The target is a NACHT-NTPase and P-loop NTPases N-terminal domain-containing protein from Sordariomycetes, possibly one domain of it: MAVDIEELIILPFREVVERGKEATTNAEEAQNEDPEQAKQMMKFATMITKEGERALKRLQPLWDNQVEKHGDMFKEIIADNDEIAEKRRVLEELLYDFEDFIELGTFDSSKFAEVQAATRSFALDVLDSIKRMKIETKTPTTPLPARTGTAVAEW

The starting binder is a nanobody: QVQLQESGGGLVQAGGSLRLSCAASGRTRSIREIGWFRQAPGKEREFVTAIREFGSDINYADSVKGRFTISRDNAKNTAYLQMNSLKPEDTAVYYCAGTKSPDGLSAENADYWGQGTQVTVSS

In silico complex, binder last:
């Protein structure tokens, strides 16, 4: 039995949210010792939490709709998409690195920014793939043009 | 500081099914892959299956492919091994293992081991 493809796509966003919540807790614990660092940690923790939550809110209904319409064919197309798989792997590695930074108790705002950017990039690619699939199933047409800038406008 | 604890082993007849559990505790988010090995009497420990923390990649040994399924419940920090169509040659002590290595789970790079649970498949 294969792994649940929905979990492959959705789970990294849930983990972004959980990492953001953990960082929020760490910031709250640090307030008495370094209030300015705690304030910055809270800002960046909120940023990645909201990024993950936005991704989940946007993707889950569209994902569910495609599964209803196309079943396993949709899941296989997404699973075989090399660009989505590459961005998923990048985000996953950043989340492992982020866990190491949290364990060390250090603060580095660039690590939060990397997670935010990878989360957004992955989410936009999945969104674009879902939207292109809808267009193609409505009419027999030529392939969609290269994806420069289009997904960014929706974010 | 991760602890792994297996459960669900036992005696089952050939053709039967059994579900093993591996409960993880401690700093579990540091585990990149979690999986199962088994060791029959007088044999070397062999890889059975592994799954990434995020569930993005699953690998099975050829001898169990199609019969065994690994899954996980992130809320419970637990991995499961569903074993179907069991054969007498599946008889072994089954060990849960986890690794922090980006190279994937192997006997050489496993960072954490459970104590093992006995599975016995009778004719």
């Amino acid at each position: 039995m294969a792994v649940d493809i929905e979990e492959l796509i959705i789970l990294p966003f849930r983990e972004v949210v959980e990492r953001g919540k953990e960082a929020t807790t760490n910031a709250e614990e640090a307030q008495n010792e370094d209030p300015e660092q705690a304030k910055q940690m809270m800002k960046f923790a909120t940023m990645i939490t909201k990024e993950g939550e936005r991704a989940l809110k946007r993707l889950q209904p569209l994902w569910d709709n495609q599964v209803e319409k196309h079943g396993d064919m949709f899941k296989e197309i997404i699973a075989d998409n090399d660009e989505i798989a590459e961005k998923r792997r990048v985000l996953e590695e950043l989340l492992y690195d982020f866990e190491d930074f949290i364990e060390l108790g250090t603060f580095d705002s660039s690590k939060f920014a990397e997670v935010q950017a990878a989360t957004r990039s992955f989410a936009l690619d999945v969104l674009d793939s879902i939207k292109r699939m809808k267009i193609e199933t409505k009419t027999p047409t030529t392939p969609l043009p290269a994806r420069t800038g289009t997904a960014v406008a929706e974010w | 500081q991760v602890q792994l604890q297996e459960s669900g082993g036992g005696l089952v007849q050939a053709g039967g099914s059994l579900r093993l559990s591996c409960a993880a505790s401690g700093r579990t988010r540091s585990i990149r892959e979690i999986g199962w090995f088994r060791q029959a009497p007088g044999k070397e420990r062999e890889f059975v299956t592994a799954i990434r923390e995020f569930g993005s990649d699953i690998n099975y040994a050829d001898s169990v492919k199609g019969r065994f399924t690994i899954s996980r419940d992130n809320a419970k920090n637990t991995a499961y091994l569903q074993m179907n169509s069991l054969k007498p040659e599946d008889t072994a002590v089954y060990y849960c293992a986890g690794t922090k290595s980006p190279d994937g789970l192997s006997a050489e790079n496993a960072d954490y081991w459970g104590q093992g649970t006995q599975v016995t498949v009778s004719s």

The site is almost entirely helical. It includes the target's L8, L11, P12, L95, Y96 and I102, the basic R19 and R88, and the acidic E15, E18, E22, E92, E93, D97, E99, D100 and E103, with V3 in a loop.

All structures and binding effects here are computed estimates that experiments would have to confirm. Numbering runs sequentially along each chain and follows no antibody scheme. Each trial makes one substitution in the parent, the best design so far. The starting nanobody has no reliably modelled position on the target.

Q: What does S to A at position 56 do?

A: Predicted affinity is about the same. The new alanine in CDR2 rests against the target's V3, but the parent has no dependable pose to compare it with. S56 stays.

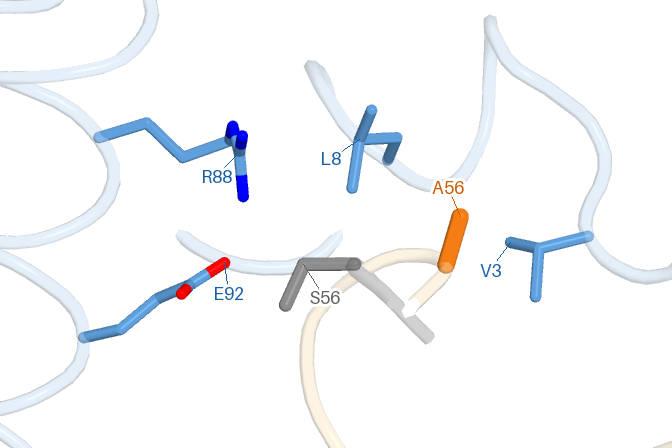
S to A at position 56 near the target's V3, L8, R88 and E92, with the old side chain gray, the new one orange and target residues blue. In every panel, a dashed line is a polar contact in that particular model; some don't hold up in repeat predictions, and the text doesn't count them.

Q: How does S to P at position 101 fare?

A: It is predicted to weaken binding. Proline restricts the backbone, which might disturb CDR3, but neither version docks convincingly, so contacts offer no explanation. Serine is kept.

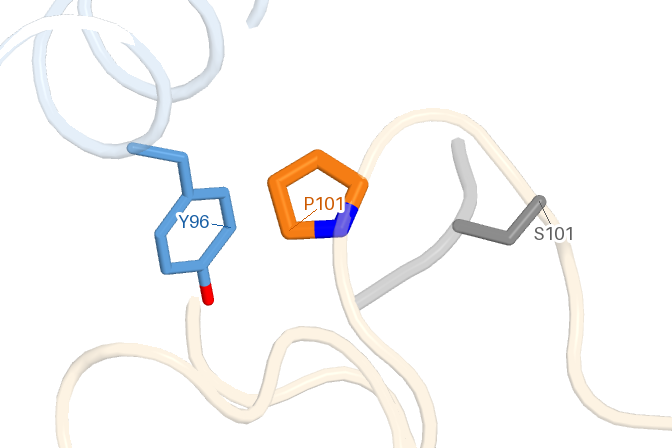
S to P at position 101 near the target's Y96, with the old binder laid onto the new pose.

Q: What about R to N at position 27?

A: Predicted affinity is lower. CDR1 trades a long, positive side chain for a short, neutral one, and the binder's placement remains uncertain. The substitution is dropped.

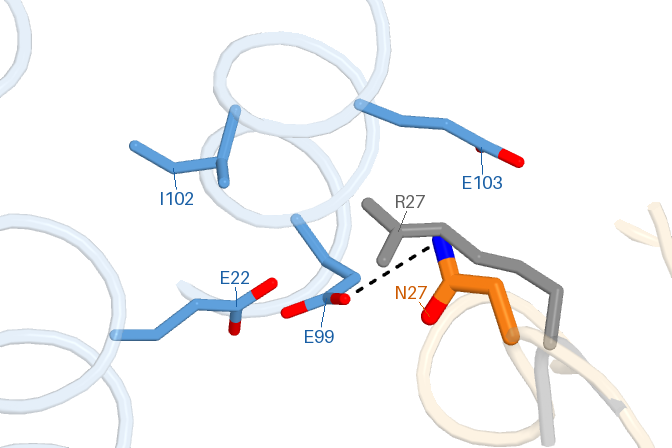
R to N at position 27, with the target's E22, E99, I102 and E103.

Q: And R to M at position 27?

A: Predicted binding is weaker here too, again without a trustworthy pose. Methionine keeps much of arginine's length, so the two results suggest that charge matters against this acidic site. R27 remains.

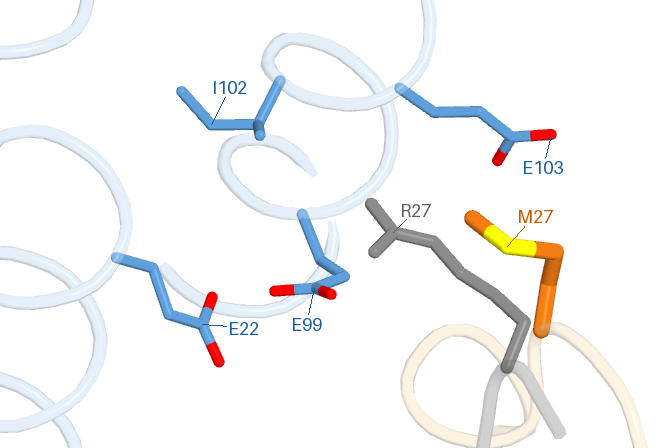
R to M at position 27, with the target's E22, E99, I102 and E103.

Q: What happens with P to K at position 102?

A: The modelled interface improves, and the nanobody now takes up a defined pose. The lysine in CDR3 only grazes the target's E93 and D97. General attraction to those acids may help, as may a loop freed from proline, but such light contact cannot settle the cause. This design becomes the parent.

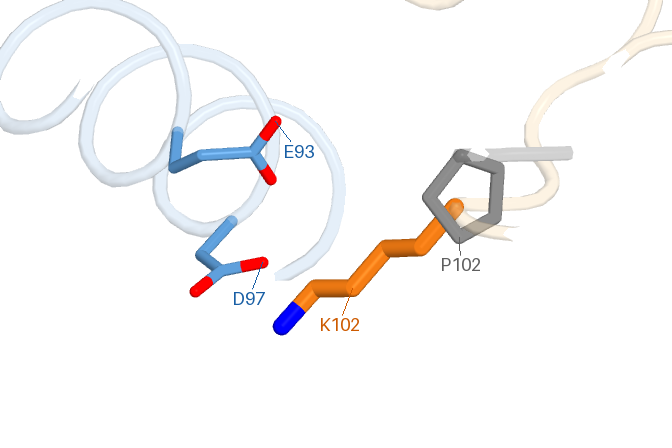
P to K at position 102, with the target's E93 and D97.

Q: How does R to K at position 29 compare?

A: Predicted binding hardly changes. The arginine in CDR1 forms a salt bridge with the target's E22, while lysine forms one with E15. Both lie against the target's E99 and its like-charged R19. One acidic partner seems to stand in for another, and the parent keeps R29.

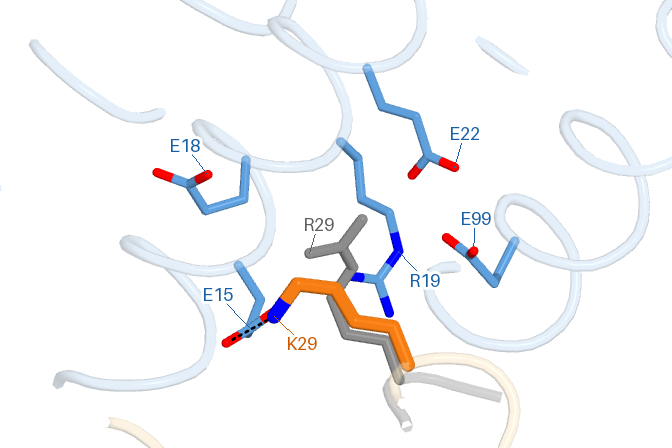
R to K at position 29, with the target's E15, E18, R19, E22 and E99.

Q: What follows from E to Y at position 53?

A: Predicted affinity is higher. The glutamate in CDR2 only brushes the target's Y96, whereas tyrosine packs against Y96 and E15 and hydrogen bonds to E15. Replacing a negative charge near acids with a ring that can donate a hydrogen bond plausibly explains the gain.

Nearby, the binder's F54 gains a backbone hydrogen bond to Y96, and its R29 settles against the target's E18. Salt bridges from the binder's R29 and R52 to the target's E22 and E92, respectively, are lost. Y53 is carried forward.

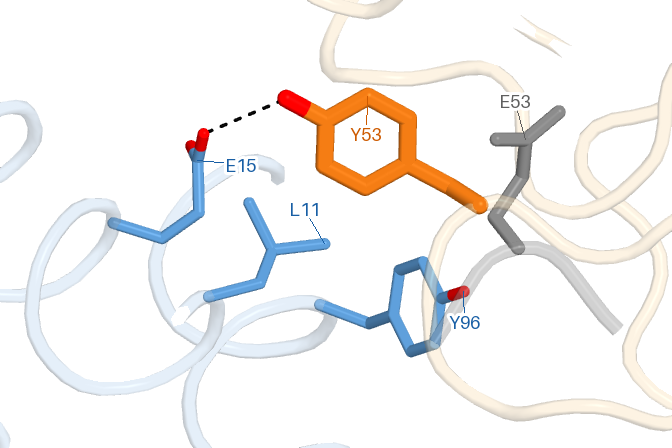
E to Y at position 53, with the target's L11, E15 and Y96.

Q: What does R to S at position 29 do?

A: The modelled interface deteriorates. In this parent, arginine forms a salt bridge with the target's E15 and lies along E18, R19 and E99. Serine has just a hydrogen bond to R19. The binder's R27 also leaves the target's E103, although Y53 picks up L11. Since lysine was tolerated, a long, positive side chain seems worth the repulsion from R19. Arginine stays.

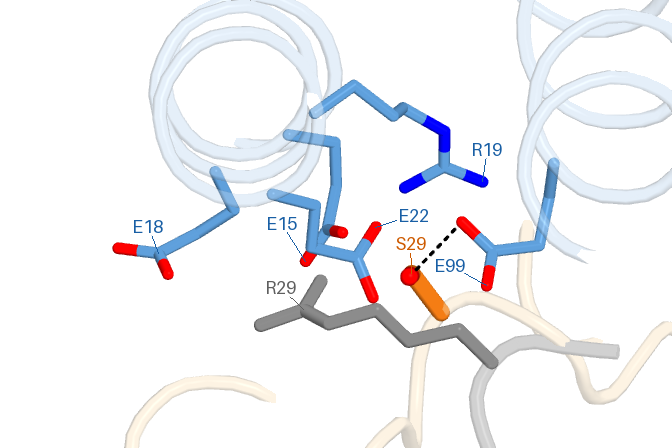
R to S at position 29, with the target's E15, E18, R19, E22 and E99.

Q: How does F to I at position 54 turn out?

A: Predicted binding is weaker. The phenylalanine in CDR2 spans two helical stretches of the target, touching L11, P12 and E15 on one and E92, L95 and Y96 on the other. Isoleucine keeps the backbone hydrogen bond to Y96 but loses L11 and P12, and the binder's Y53 lets go of E15. The smaller, branched side chain may be unable to cover this greasy patch. F54 is retained.

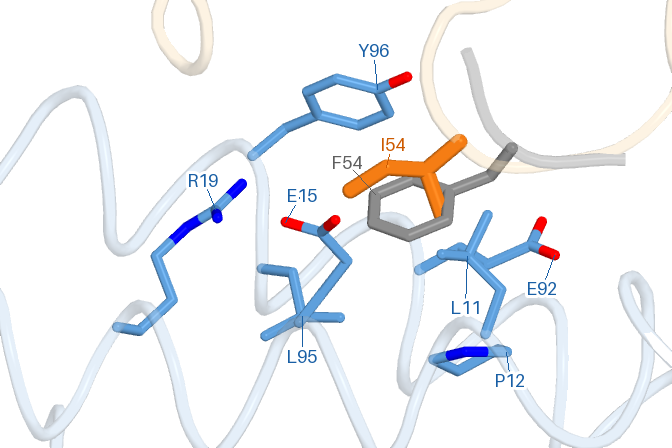
F to I at position 54, with the target's L11, P12, E15, R19, E92, L95 and Y96.

Q: And F to L at position 54?

A: Predicted affinity is roughly level with the parent's. Leucine gives up the target's P12 and E15 but keeps L11, E92, L95 and Y96, along with the backbone hydrogen bond. The binder's Y53 again loses E15, so that loss alone cannot explain isoleucine's result. Reaching L11 may be the difference. The parent is unchanged.

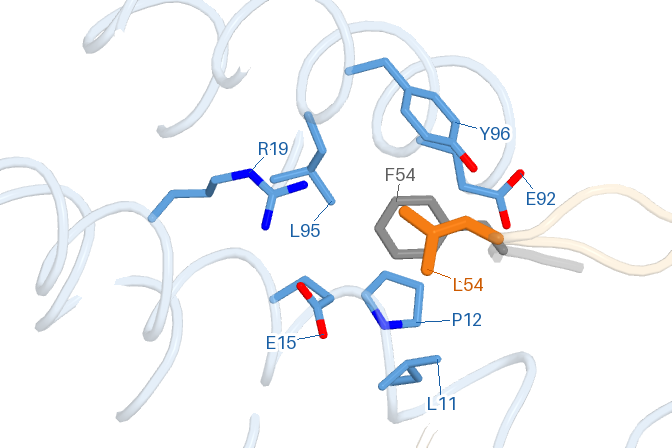
F to L at position 54, with the target's L11, P12, E15, R19, E92, L95 and Y96.

Q: What is the effect of R to D at position 32?

A: Predicted affinity is far lower. The arginine in CDR1 forms a salt bridge with the target's E93 and rests on Y96. With aspartate, the binder no longer has a credible pose, probably because a negative charge now faces an acidic surface. The substitution is discarded.

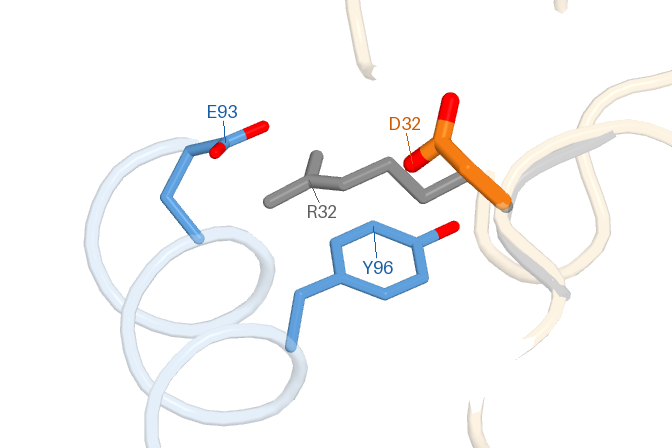
R to D at position 32 near the target's E93 and Y96, with the variant laid onto the parent's pose.

Q: What about R to F at position 32?

A: This is predicted to weaken binding, though less severely. Phenylalanine still packs against the target's Y96 but cannot pair with E93. Elsewhere, the binder's Y53 loses E15, its R29 trades packing on E18 for a salt bridge with E22, and its S30 and R72 gain backbone hydrogen bonds to the target's Y96 and A2. Packing alone apparently cannot replace the charge, so R32 stays.

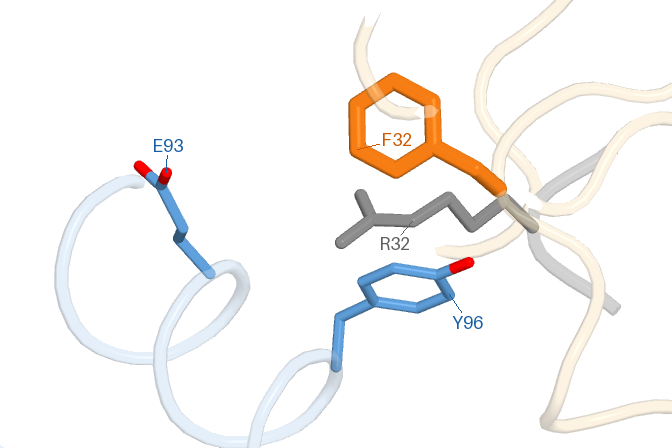
R to F at position 32, with the target's E93 and Y96.

Q: How does F to Y at position 54 fare?

A: Predicted binding is much weaker. Tyrosine keeps the target's L11, E15 and Y96, including the backbone hydrogen bond, but loses P12, E92 and L95. The binder's Y53 loses its hydrogen bond to E15, and R29 shifts from the target's E15 and E18 to E22. The added hydroxyl probably fits poorly in a snug, largely nonpolar spot. Only phenylalanine, which is kept, and leucine touch both L11 and L95.

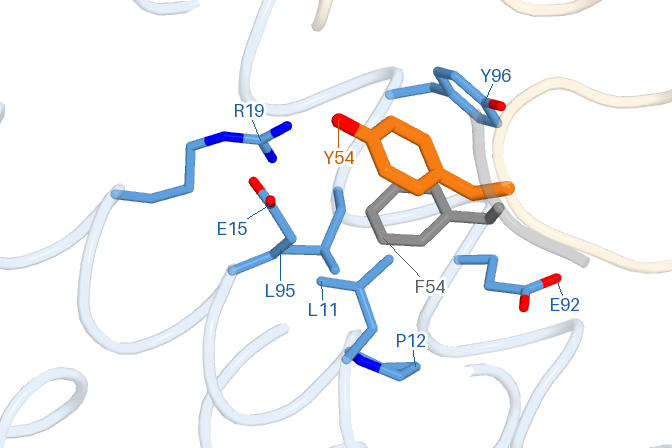
F to Y at position 54, with the target's L11, P12, E15, R19, E92, L95 and Y96.

Q: What happens with I to A at position 58?

A: The modelled interface is about as good as before. Isoleucine in CDR2 leans on the target's A2, while alanine makes no lasting contact. That touch near the end of the target chain appears to contribute little. The parent keeps I58.

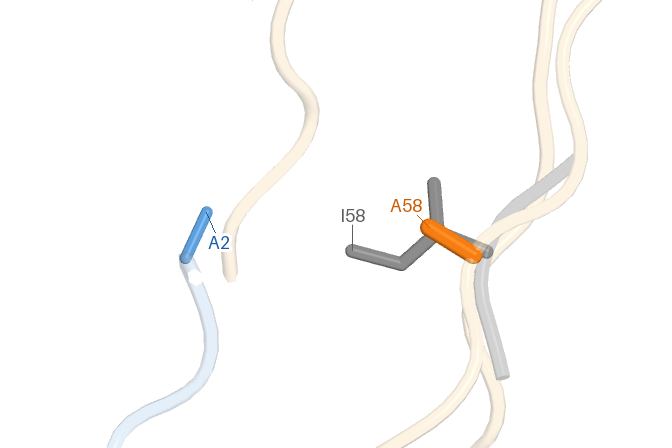
I to A at position 58, with the target's A2.

Q: What does R to N at position 52 do?

A: It is predicted to strengthen binding. The arginine in CDR2 forms a salt bridge with the target's E93, whereas asparagine only skims E92 and Y96. The binder's S56 gains a hydrogen bond to E92, R29 trades packing on the target's E18 for a salt bridge with E22, and F54 loses its backbone hydrogen bond to Y96. The contacts do not clearly explain the gain, though a smaller side chain may let the loop settle while the binder's R32 still pairs with E93. N52 is adopted.

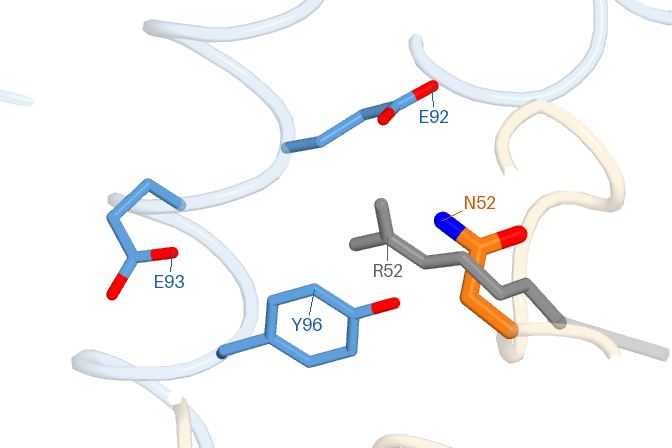
R to N at position 52, with the target's E92, E93 and Y96.

The best design overall combines P to K at position 102, E to Y at position 53 and R to N at position 52: QVQLQESGGGLVQAGGSLRLSCAASGRTRSIREIGWFRQAPGKEREFVTAINYFGSDINYADSVKGRFTISRDNAKNTAYLQMNSLKPEDTAVYYCAGTKSKDGLSAENADYWGQGTQVTVSS

Its predicted binding is far stronger than the starting nanobody's, and its interface is modelled with moderate confidence.

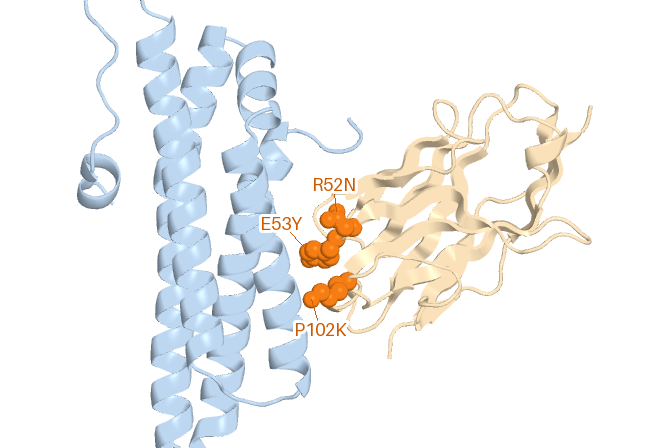
The final complex, with the target pale blue, the binder pale orange and side chains that differ from the start as orange spheres.

For this target, the predictions favor a hydrophobic center flanked by positive charges. Binder position 54 suits phenylalanine, or leucine, reaching the target's L11, L95 and Y96. Beside it, tyrosine at position 53 packs on Y96 and hydrogen bonds to E15.

Around that center, the binder's R27 and R29 pair with the target's E22 and E99, R32 with E93 and D97, and the untested K100 with E103. Lysine also serves at position 29 and is favored over proline at 102. Positive charge is not preferred everywhere, however: position 52 does better with asparagine, which leaves the binder's S56 hydrogen bonded to the target's E92.

The predictions argue against acids at binder positions 32 and 53, neutral replacements at 27, 29 and 32, proline at 101, and isoleucine or especially tyrosine at 54.